Engineer: The target is complement C1q tumor necrosis factor-related protein 6-like from Saccostrea, possibly just one domain of it.

Target sequence: MAGPSSYMKVVIGTLIFDNVLINKGGAYNGKTGIFTAPVSGSYFFVVTIGLPTPSAAKGSNYVRIHIMKNGKISSYLFIGTEGLWVKRSENTILELSKGDRVNLYMRTIGSGFSVIAGKSKYPGATYHSHFSGFLIN

Starting minibinder: GNSESIEAMAKVLNAMNTSSSDKELKRKMKAVFKSYSKEERKTIKAAFKRNRKNIKGVDKEIAKVFKIAIKILS

The predicted pose of the binder on its target:
């Protein structure tokens, strides 16, 4: 599991979650944001994105994030709000060969959004935003 | 064998993506498991148990869902 240690500025491109909490087999690189399959098999992926209240609630208050497999779209999150803090998840299973690469790609940023929520302030809480991938046995 | 377990897990994960409450999620999971035979459900339960062991400490939300799935399959 990886997530941003603090609230993270969003730009078009690969999302890089710098705080790697669990990294069995070294699959996720916290400097590149790339998950690399260490063995062939079926993998669970869980993506949760927290978006703070947008600065403008009109017209452009959504984001689109792609889950990429080897540079091709496999799944996506489309997250919109009318001025409230929101949290959305996408869970998927991907069939991967050894060495296949999975990453999150910020495709569209609404003008009201500038950050993705980082680590929760509440005791015992986890990250508002996180990315997890693991092999199905 | 393995194909029905992966299929059932995929359907459970889709139920997570589309449910707004634990009650709705349980209802959808029960419907998924009704489509499998008694013998298939035994295989599926074992697969949820194995994979929950690997998920525990990795992702609390997925581990909770797998616990619920195991309970429904019990």
């Amino acid at each position: 599991m990886a997530g941003p240690s603090s609230y993270m500025k969003v730009v078009i491109g690969t999302l890089i979650f710098d705080n790697v909490l669990i990294n069995k087999g070294g699959a996720y690189n916290g400097k590149t944001g790339i998950f690399t399959a260490p063995v062939s098999g079926s993998y669970f992926f869980v993506v949760t994105i927290g978006l703070p209240t947008p600065s403008a609630a009109k017209g452009s208050n959504y984001v689109r994030i792609h889950i990429m497999k080897n540079g091709k779209i496999s799944s996506y999150l489309f997250i919109g709000t009318e001025g409230l803090w929101v949290k959305r998840s996408e869970n998927t299973i991907l069939e991967l060969s050894k060495g296949d690469r999975v990453n999150l790609y910020m495709r569209t940023i609404g003008s009201g959004f500038s950050v993705i929520a980082g680590k929760s302030k509440y005791p015992g809480a986890t990250y508002h935003s996180h990315f997890s991938g693991f092999l199905i046995n | 064998g393995n194909s029905e377990s992966i299929e059932a897990m995929a359907k459970v994960l889709n139920a997570m993506n589309t449910s707004s409450s634990d009650k709705e999620l349980k209802r959808k999971m029960k419907a998924v498991f009704k489509s499998y035979s008694k013998e298939e459900r035994k295989t599926i339960k074992a697969a949820f148990k194995r994979n929950r062991k690997n998920i525990k400490g990795v992702d609390k939300e997925i581990a909770k869902v797998f616990k619920i799935a195991i309970k429904i399959l019990s």

How does the binder sit?

Analyst: It is a helical protein of 74 residues with no reliable placement on the target, so none of its contacts can be trusted. All the structures and binding effects we discuss are computed predictions, not laboratory measurements.

Engineer: Take this binder as the baseline. What about Leu13 to Asn in helix 1, with Gly57 to Trp in helix 3?

Analyst: The pair is predicted to be neutral. Neither design settles on the target, so there may be no interface for the lost leucine to disturb.

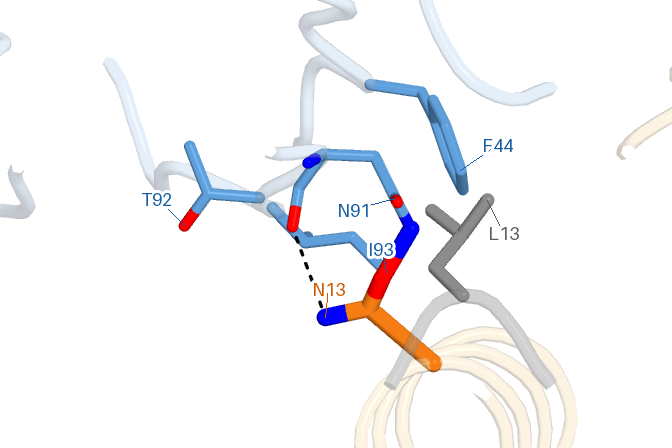
Leu13 to Asn near target Phe44, Asn91 and Ile93, with the old side chain gray, the new one orange and target residues blue. The close-ups each come from a single predicted structure, whose polar contacts are dashed; the description keeps to bonds found in a majority of the models.

Engineer: And Glu61 to Tyr, in helix 4?

Analyst: It performs about the same in silico. Trading a negative charge for an aromatic ring leaves the placement uncertain, and the baseline stands.

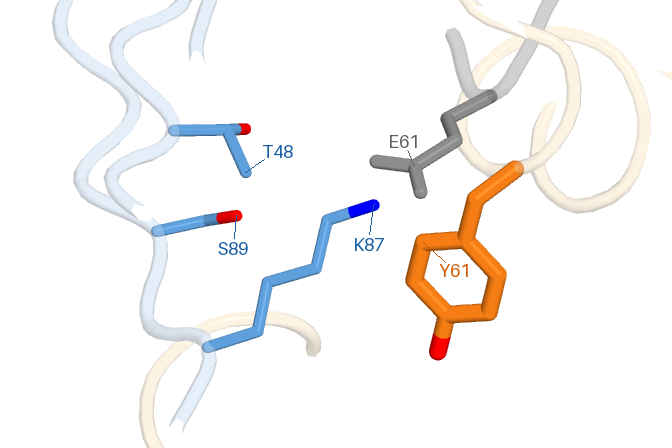
Glu61 to Tyr, with target Thr48, Lys87 and Ser89.

Engineer: What does Met9 to Phe do in helix 1?

Analyst: It is predicted to be harmless, with no benefit either. The stiffer hydrophobic side chain finds no dependable partner.

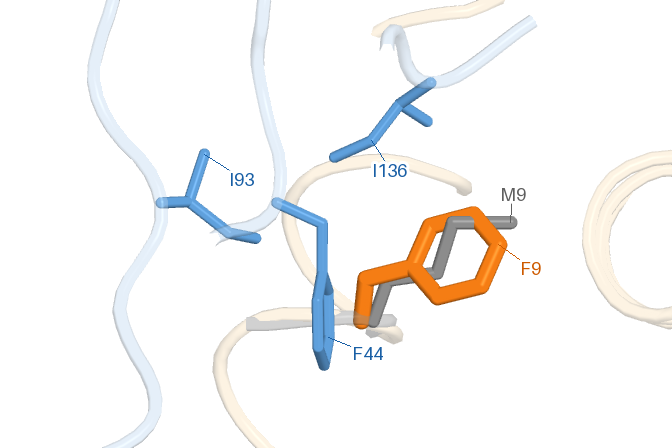
Met9 to Phe, with target Phe44, Ile93 and Ile136.

Engineer: How about Leu13 to Trp on its own?

Analyst: That mutant is predicted to bind worse. The large ring may be hard to accommodate, but without a trustworthy pose that is conjecture.

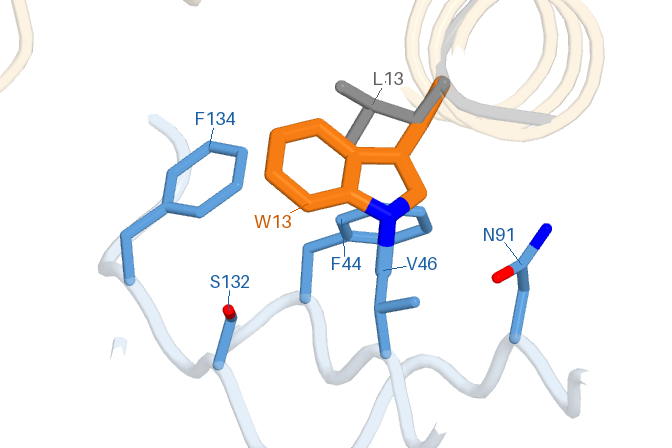
Leu13 to Trp, with the old binder laid onto the new pose near target Phe44, Val46 and Phe134.

Engineer: Suppose we combine Leu13 to Phe with Ile55 to Thr in helix 3.

Analyst: The combination underperforms in silico and remains unplaced. One mutation adds bulk and the other removes hydrophobic surface, and I cannot separate their effects.

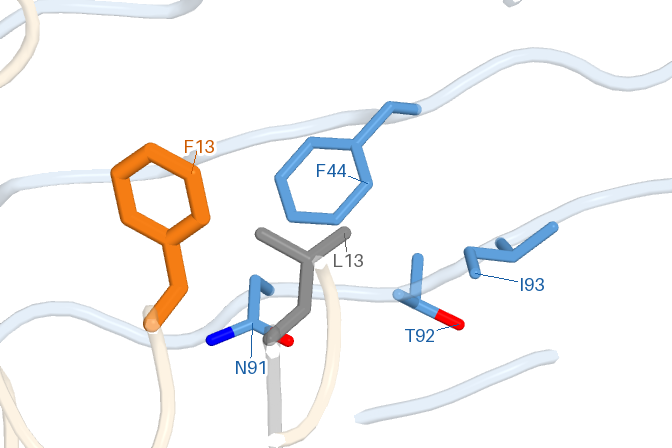
Leu13 to Phe, with target Phe44, Asn91, Thr92 and Ile93.

Engineer: What about Asn17 to Ala in helix 1, plus Ile55 to Phe?

Analyst: This is a poorer predicted binder. Both mutations make the helices more hydrophobic, yet no definite docking site emerges.

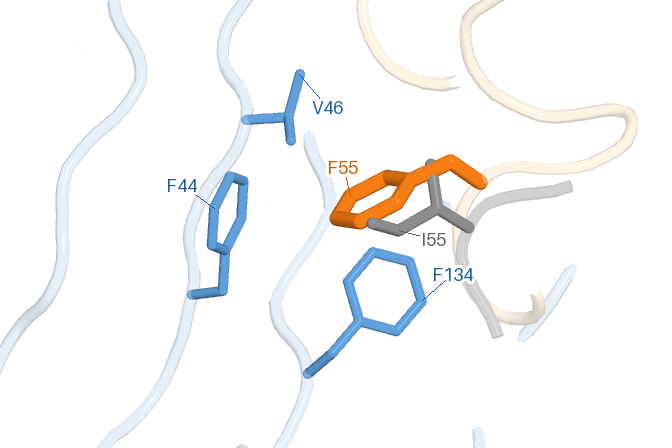
Ile55 to Phe, with the old binder laid onto the new pose near target Phe44, Val46 and Phe134.

Engineer: How do Asn51 to Lys and Gly57 to Asp fare, both in helix 3?

Analyst: Together they are predicted to be deleterious. Neither new charge has a reliable target partner, so contacts cannot explain the decline.

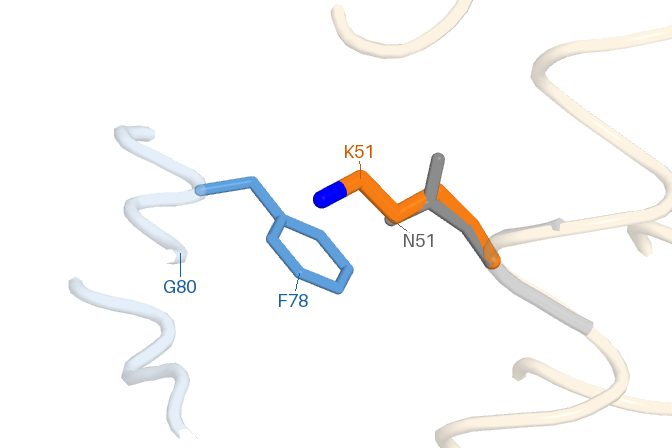
Asn51 to Lys, with the old binder laid onto the new pose near target Phe78 and Gly80.

Engineer: And Asn51 to Glu, with Lys60 to Ala in helix 4?

Analyst: The pair is predicted to be harmful, and the pose stays unresolved. Both charges at position 51 appear in poorer mutants, though always alongside another mutation.

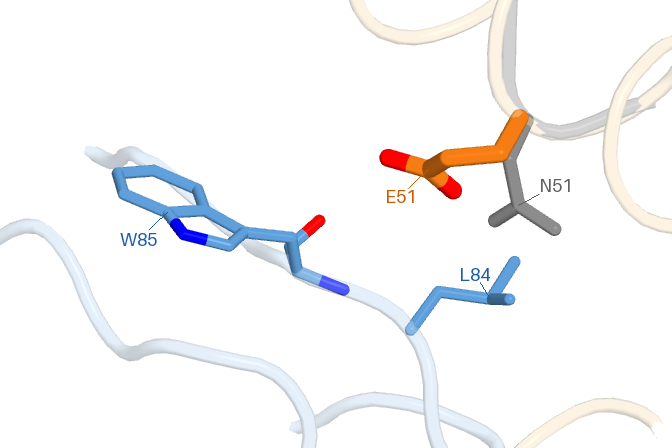
Asn51 to Glu, with the old binder laid onto the new pose near target Leu84 and Trp85.

Engineer: What happens with Met9 to Tyr and Arg50 to His in helix 3?

Analyst: The mutant underperforms in silico, again without a settled position. Phenylalanine at 9 is tolerated, so the cost could lie in tyrosine's hydroxyl or the lost arginine.

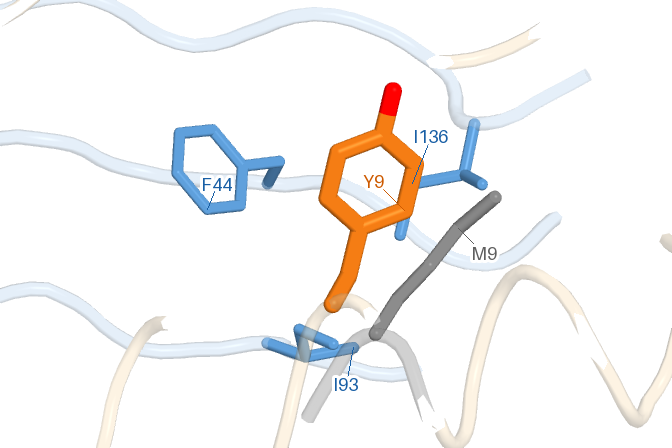
Met9 to Tyr, with target Phe44, Ile93 and Ile136.

Engineer: How about Ala10 to Arg in helix 1, where the alanine has no established contact?

Analyst: It is predicted to bind better and becomes the baseline. The binder now takes a definite position against the target's strands. Arg10 forms a salt bridge with target Glu95, lies against target Ile93 and hydrogen-bonds to that residue's backbone. Arginine offers a long nonpolar stem and a charged tip, which probably lets it anchor the helix where alanine cannot reach.

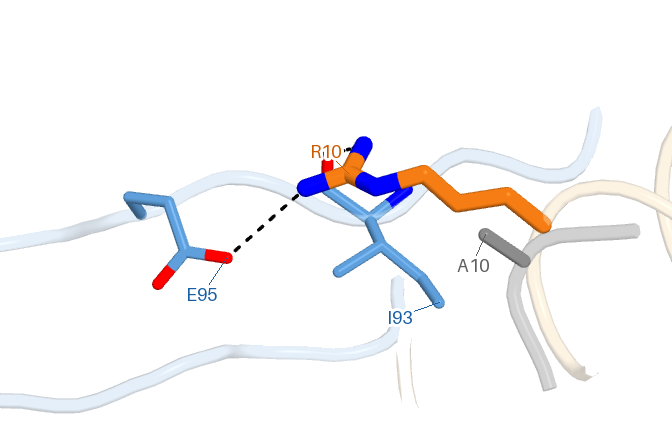
Ala10 to Arg, with target Ile93 and Glu95.

Engineer: From there, what about Leu13 to His and Phe66 to Met in helix 4?

Analyst: In the baseline, Leu13 nestles among target Phe44, Asn91, Thr92 and Ile93, and Phe66 also touches target Phe44. The mutant is predicted to bind far worse, and its placement becomes unreliable. A polar ring may suit that largely hydrophobic spot badly, though losing Phe66 could contribute.

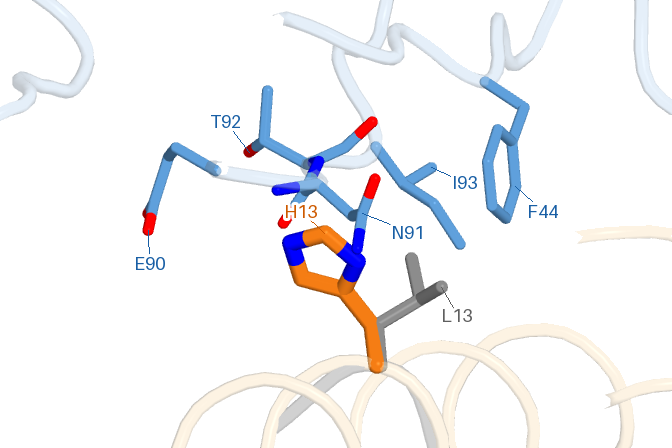
Leu13 to His, with the mutant laid onto the earlier pose near target Phe44, Asn91 and Ile93.

Engineer: And Asn17 to Lys, with Ile62 to Val in helix 4?

Analyst: Asn17 hydrogen-bonds to the backbone of target Asn91, while Ile62 rests on target Phe44 and Val46. This mutant outperforms the baseline by a wide margin in silico, so both mutations carry forward.

Lys17 keeps the backbone bond and adds a salt bridge to target Glu90. Val62 retains only target Phe44. Binder Ile55 gains target Phe44, binder Val58 gains target Val46, and Arg10 fits closer to target Glu95, while binder Met9 and Phe66 lose their contacts with target Ile136 and Phe44, respectively. The added charge pair is a plausible cause, but the smaller valine may also help the helices settle.

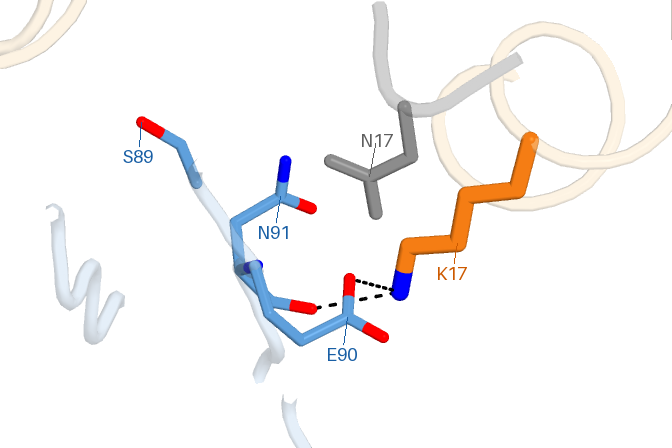
Asn17 to Lys, with target Ser89, Glu90 and Asn91.

Engineer: What if Arg10 to Gly comes with Leu13 to Phe?

Analyst: Arg10 holds target Ile93 and Glu95, and Leu13 sits against target Phe44 and Ile93. The change is predicted to be strongly deleterious, and the binder loses its defined position. Glycine cannot make the salt bridge and tends to loosen helices, while phenylalanine may crowd the leucine's site. Either could be responsible.

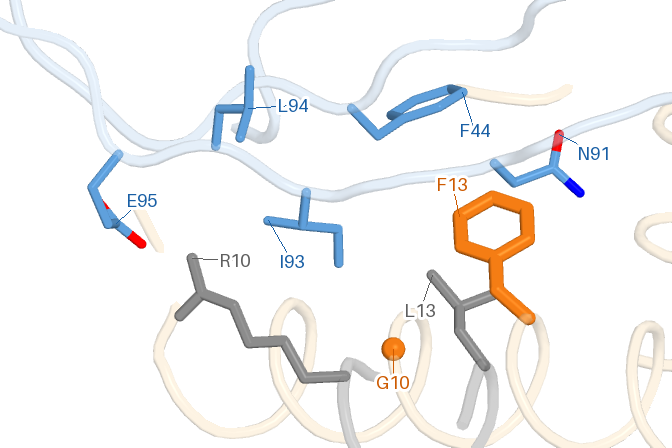
Arg10 to Gly and Leu13 to Phe, with target Phe44, Ile93 and Glu95.

Engineer: How about Ile6 to Val in helix 1, together with Val62 to Ala?

Analyst: Ile6 touches target Ser42 and Ile136, and Val62 touches target Phe44. The result is a better predicted binder and our new baseline.

Val6 keeps only target Ser42, and Ala62 just grazes target Phe44 and Asn91. However, binder Met9 regains target Ile136, and binder Asp59, in a loop, now leans on target Phe44 and hydrogen-bonds to target Asn91. Binder Val58 gives up target Phe134. Smaller side chains may let their neighbors approach the target, though neither mutation can take the credit alone.

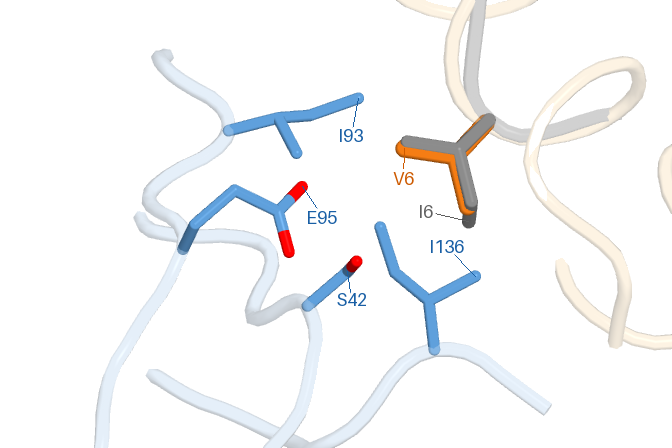
Ile6 to Val, with target Ser42, Ile93, Glu95 and Ile136.

Engineer: What about Ala31 to Lys in helix 2, with Lys60 to Pro?

Analyst: Neither original residue makes a lasting target contact. The pair is predicted to be neutral, so the baseline stays. The replacements also lack steady contacts, which probably explains the tolerance.

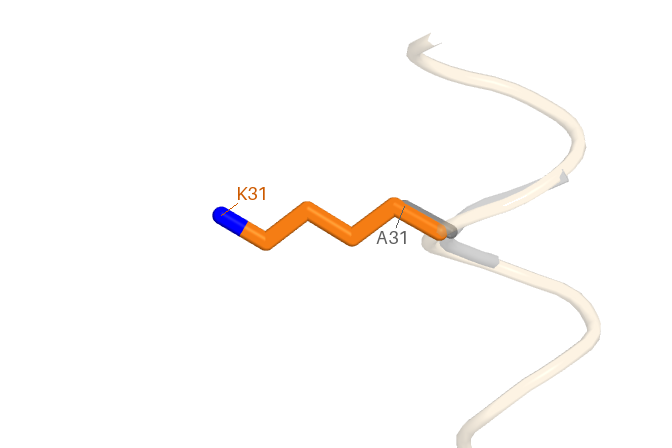
Ala31 to Lys, with no target residue close enough to draw.

Engineer: And Asn54 to Lys, in helix 3?

Analyst: Asn54 lies against target Phe134. The mutant performs about the same in silico and is not kept. Lys54 preserves that contact and adds hydrogen bonds to target Asn137 and the backbone of target Leu135. These may only repay the cost of taking a flexible, charged side chain out of water.

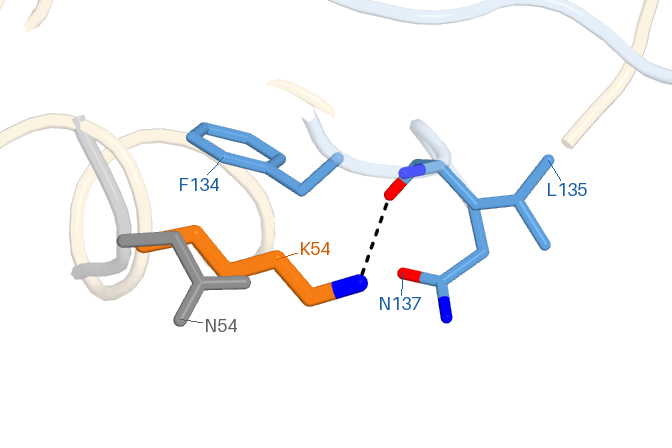
Asn54 to Lys, with target Phe134, Leu135 and Asn137.

Engineer: How do Arg10 to Gln and Ile55 to Thr fare together?

Analyst: Arg10 contacts target Ile93 and pairs with target Glu95, while Ile55 covers target Phe44 and Phe134. This is a much poorer predicted binder.

Gln10 still touches target Ile93 but cannot form the salt bridge, and Thr55 only brushes the two rings. Binder Val58 loses target Val46, and binder Asp59 loses target Phe44, which binder Phe66 picks up. Both the charge anchor and the hydrophobic fit seem to suffer, in unknown proportions.

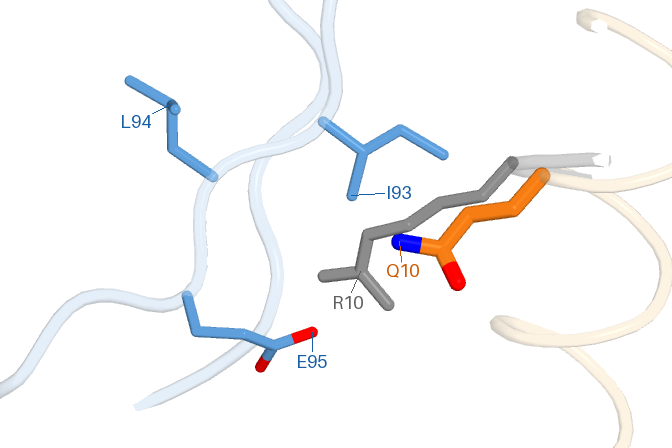
Arg10 to Gln, with target Ile93, Leu94 and Glu95.

Engineer: What about Val32 to Ile in helix 2, combined with Asn54 to Lys?

Analyst: Val32 has no persistent target contact, and Asn54 touches target Phe134. Predicted binding is essentially unchanged, and the baseline holds. Ile32 likewise has no steady partner. Lys54 keeps target Phe134 and again bonds to the backbone of target Leu135, while binder Met9 loses target Ile136. The extra polar contact again appears to buy little.

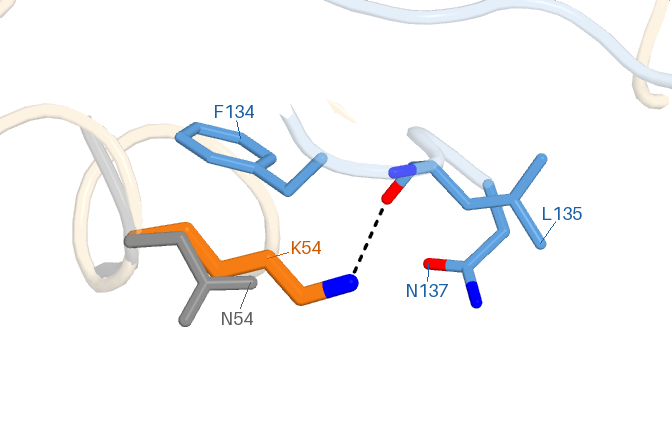
Asn54 to Lys, with target Phe134, Leu135 and Asn137.

Engineer: And Leu13 to Trp with Arg50 to Lys?

Analyst: Leu13 fits against target Phe44, Asn91 and Ile93, and Arg50 hydrogen-bonds to the backbone of target Asn137. The pair is predicted to be very harmful, leaving no credible pose. Tryptophan also underperforms alone in the starting design, so its bulk is a likely culprit, although lysine may fail to replace arginine's bond.

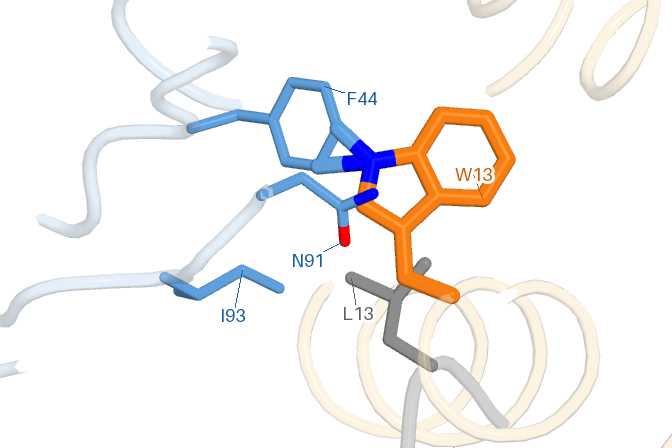
Leu13 to Trp, with target Phe44, Asn91 and Ile93.

Engineer: Which design comes out best overall?

Analyst: The one carrying Ile6 to Val, Ala10 to Arg, Asn17 to Lys and Ile62 to Ala, reached by way of valine. It is predicted to bind far better than the start, with a confidently modelled interface.

Final sequence: GNSESVEAMRKVLNAMKTSSSDKELKRKMKAVFKSYSKEERKTIKAAFKRNRKNIKGVDKEAAKVFKIAIKILS

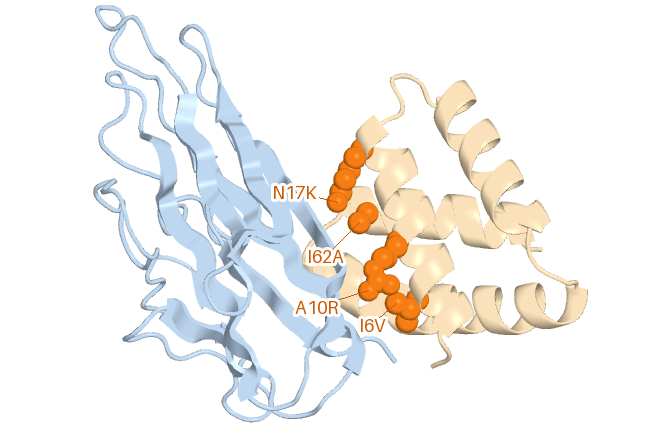
The final complex, with the target pale blue, the binder pale orange and side chains that differ from the start as orange spheres.

Engineer: So what does this target want from a binder?

Analyst: The predictions favor hydrophobic coverage of its strands, held by positive charges from helix 1. Binder Arg10 pairs with target Glu95, and binder Lys17 pairs with target Glu90 while hydrogen-bonding to target Asn91. Between them, position 13 suits leucine against target Phe44 and Ile93. From helix 3, aliphatic Ile55 and Val58 cover target Phe44, Phe134 and Val46.

Around that center, binder Met9 and Asn51 meet target Ile136, binder Arg50 and Asn51 bond to the backbone of target Asn137, and binder Asp59 bonds to target Asn91. Smaller residues are favored at binder positions 6 and 62, at least as a pair.

The predictions argue against rings at 13, losing the charge at 10 and threonine at 55, though most of that evidence comes from paired mutations. Extra hydrogen bonds at 54 and the changes away from the interface bring no predicted gain.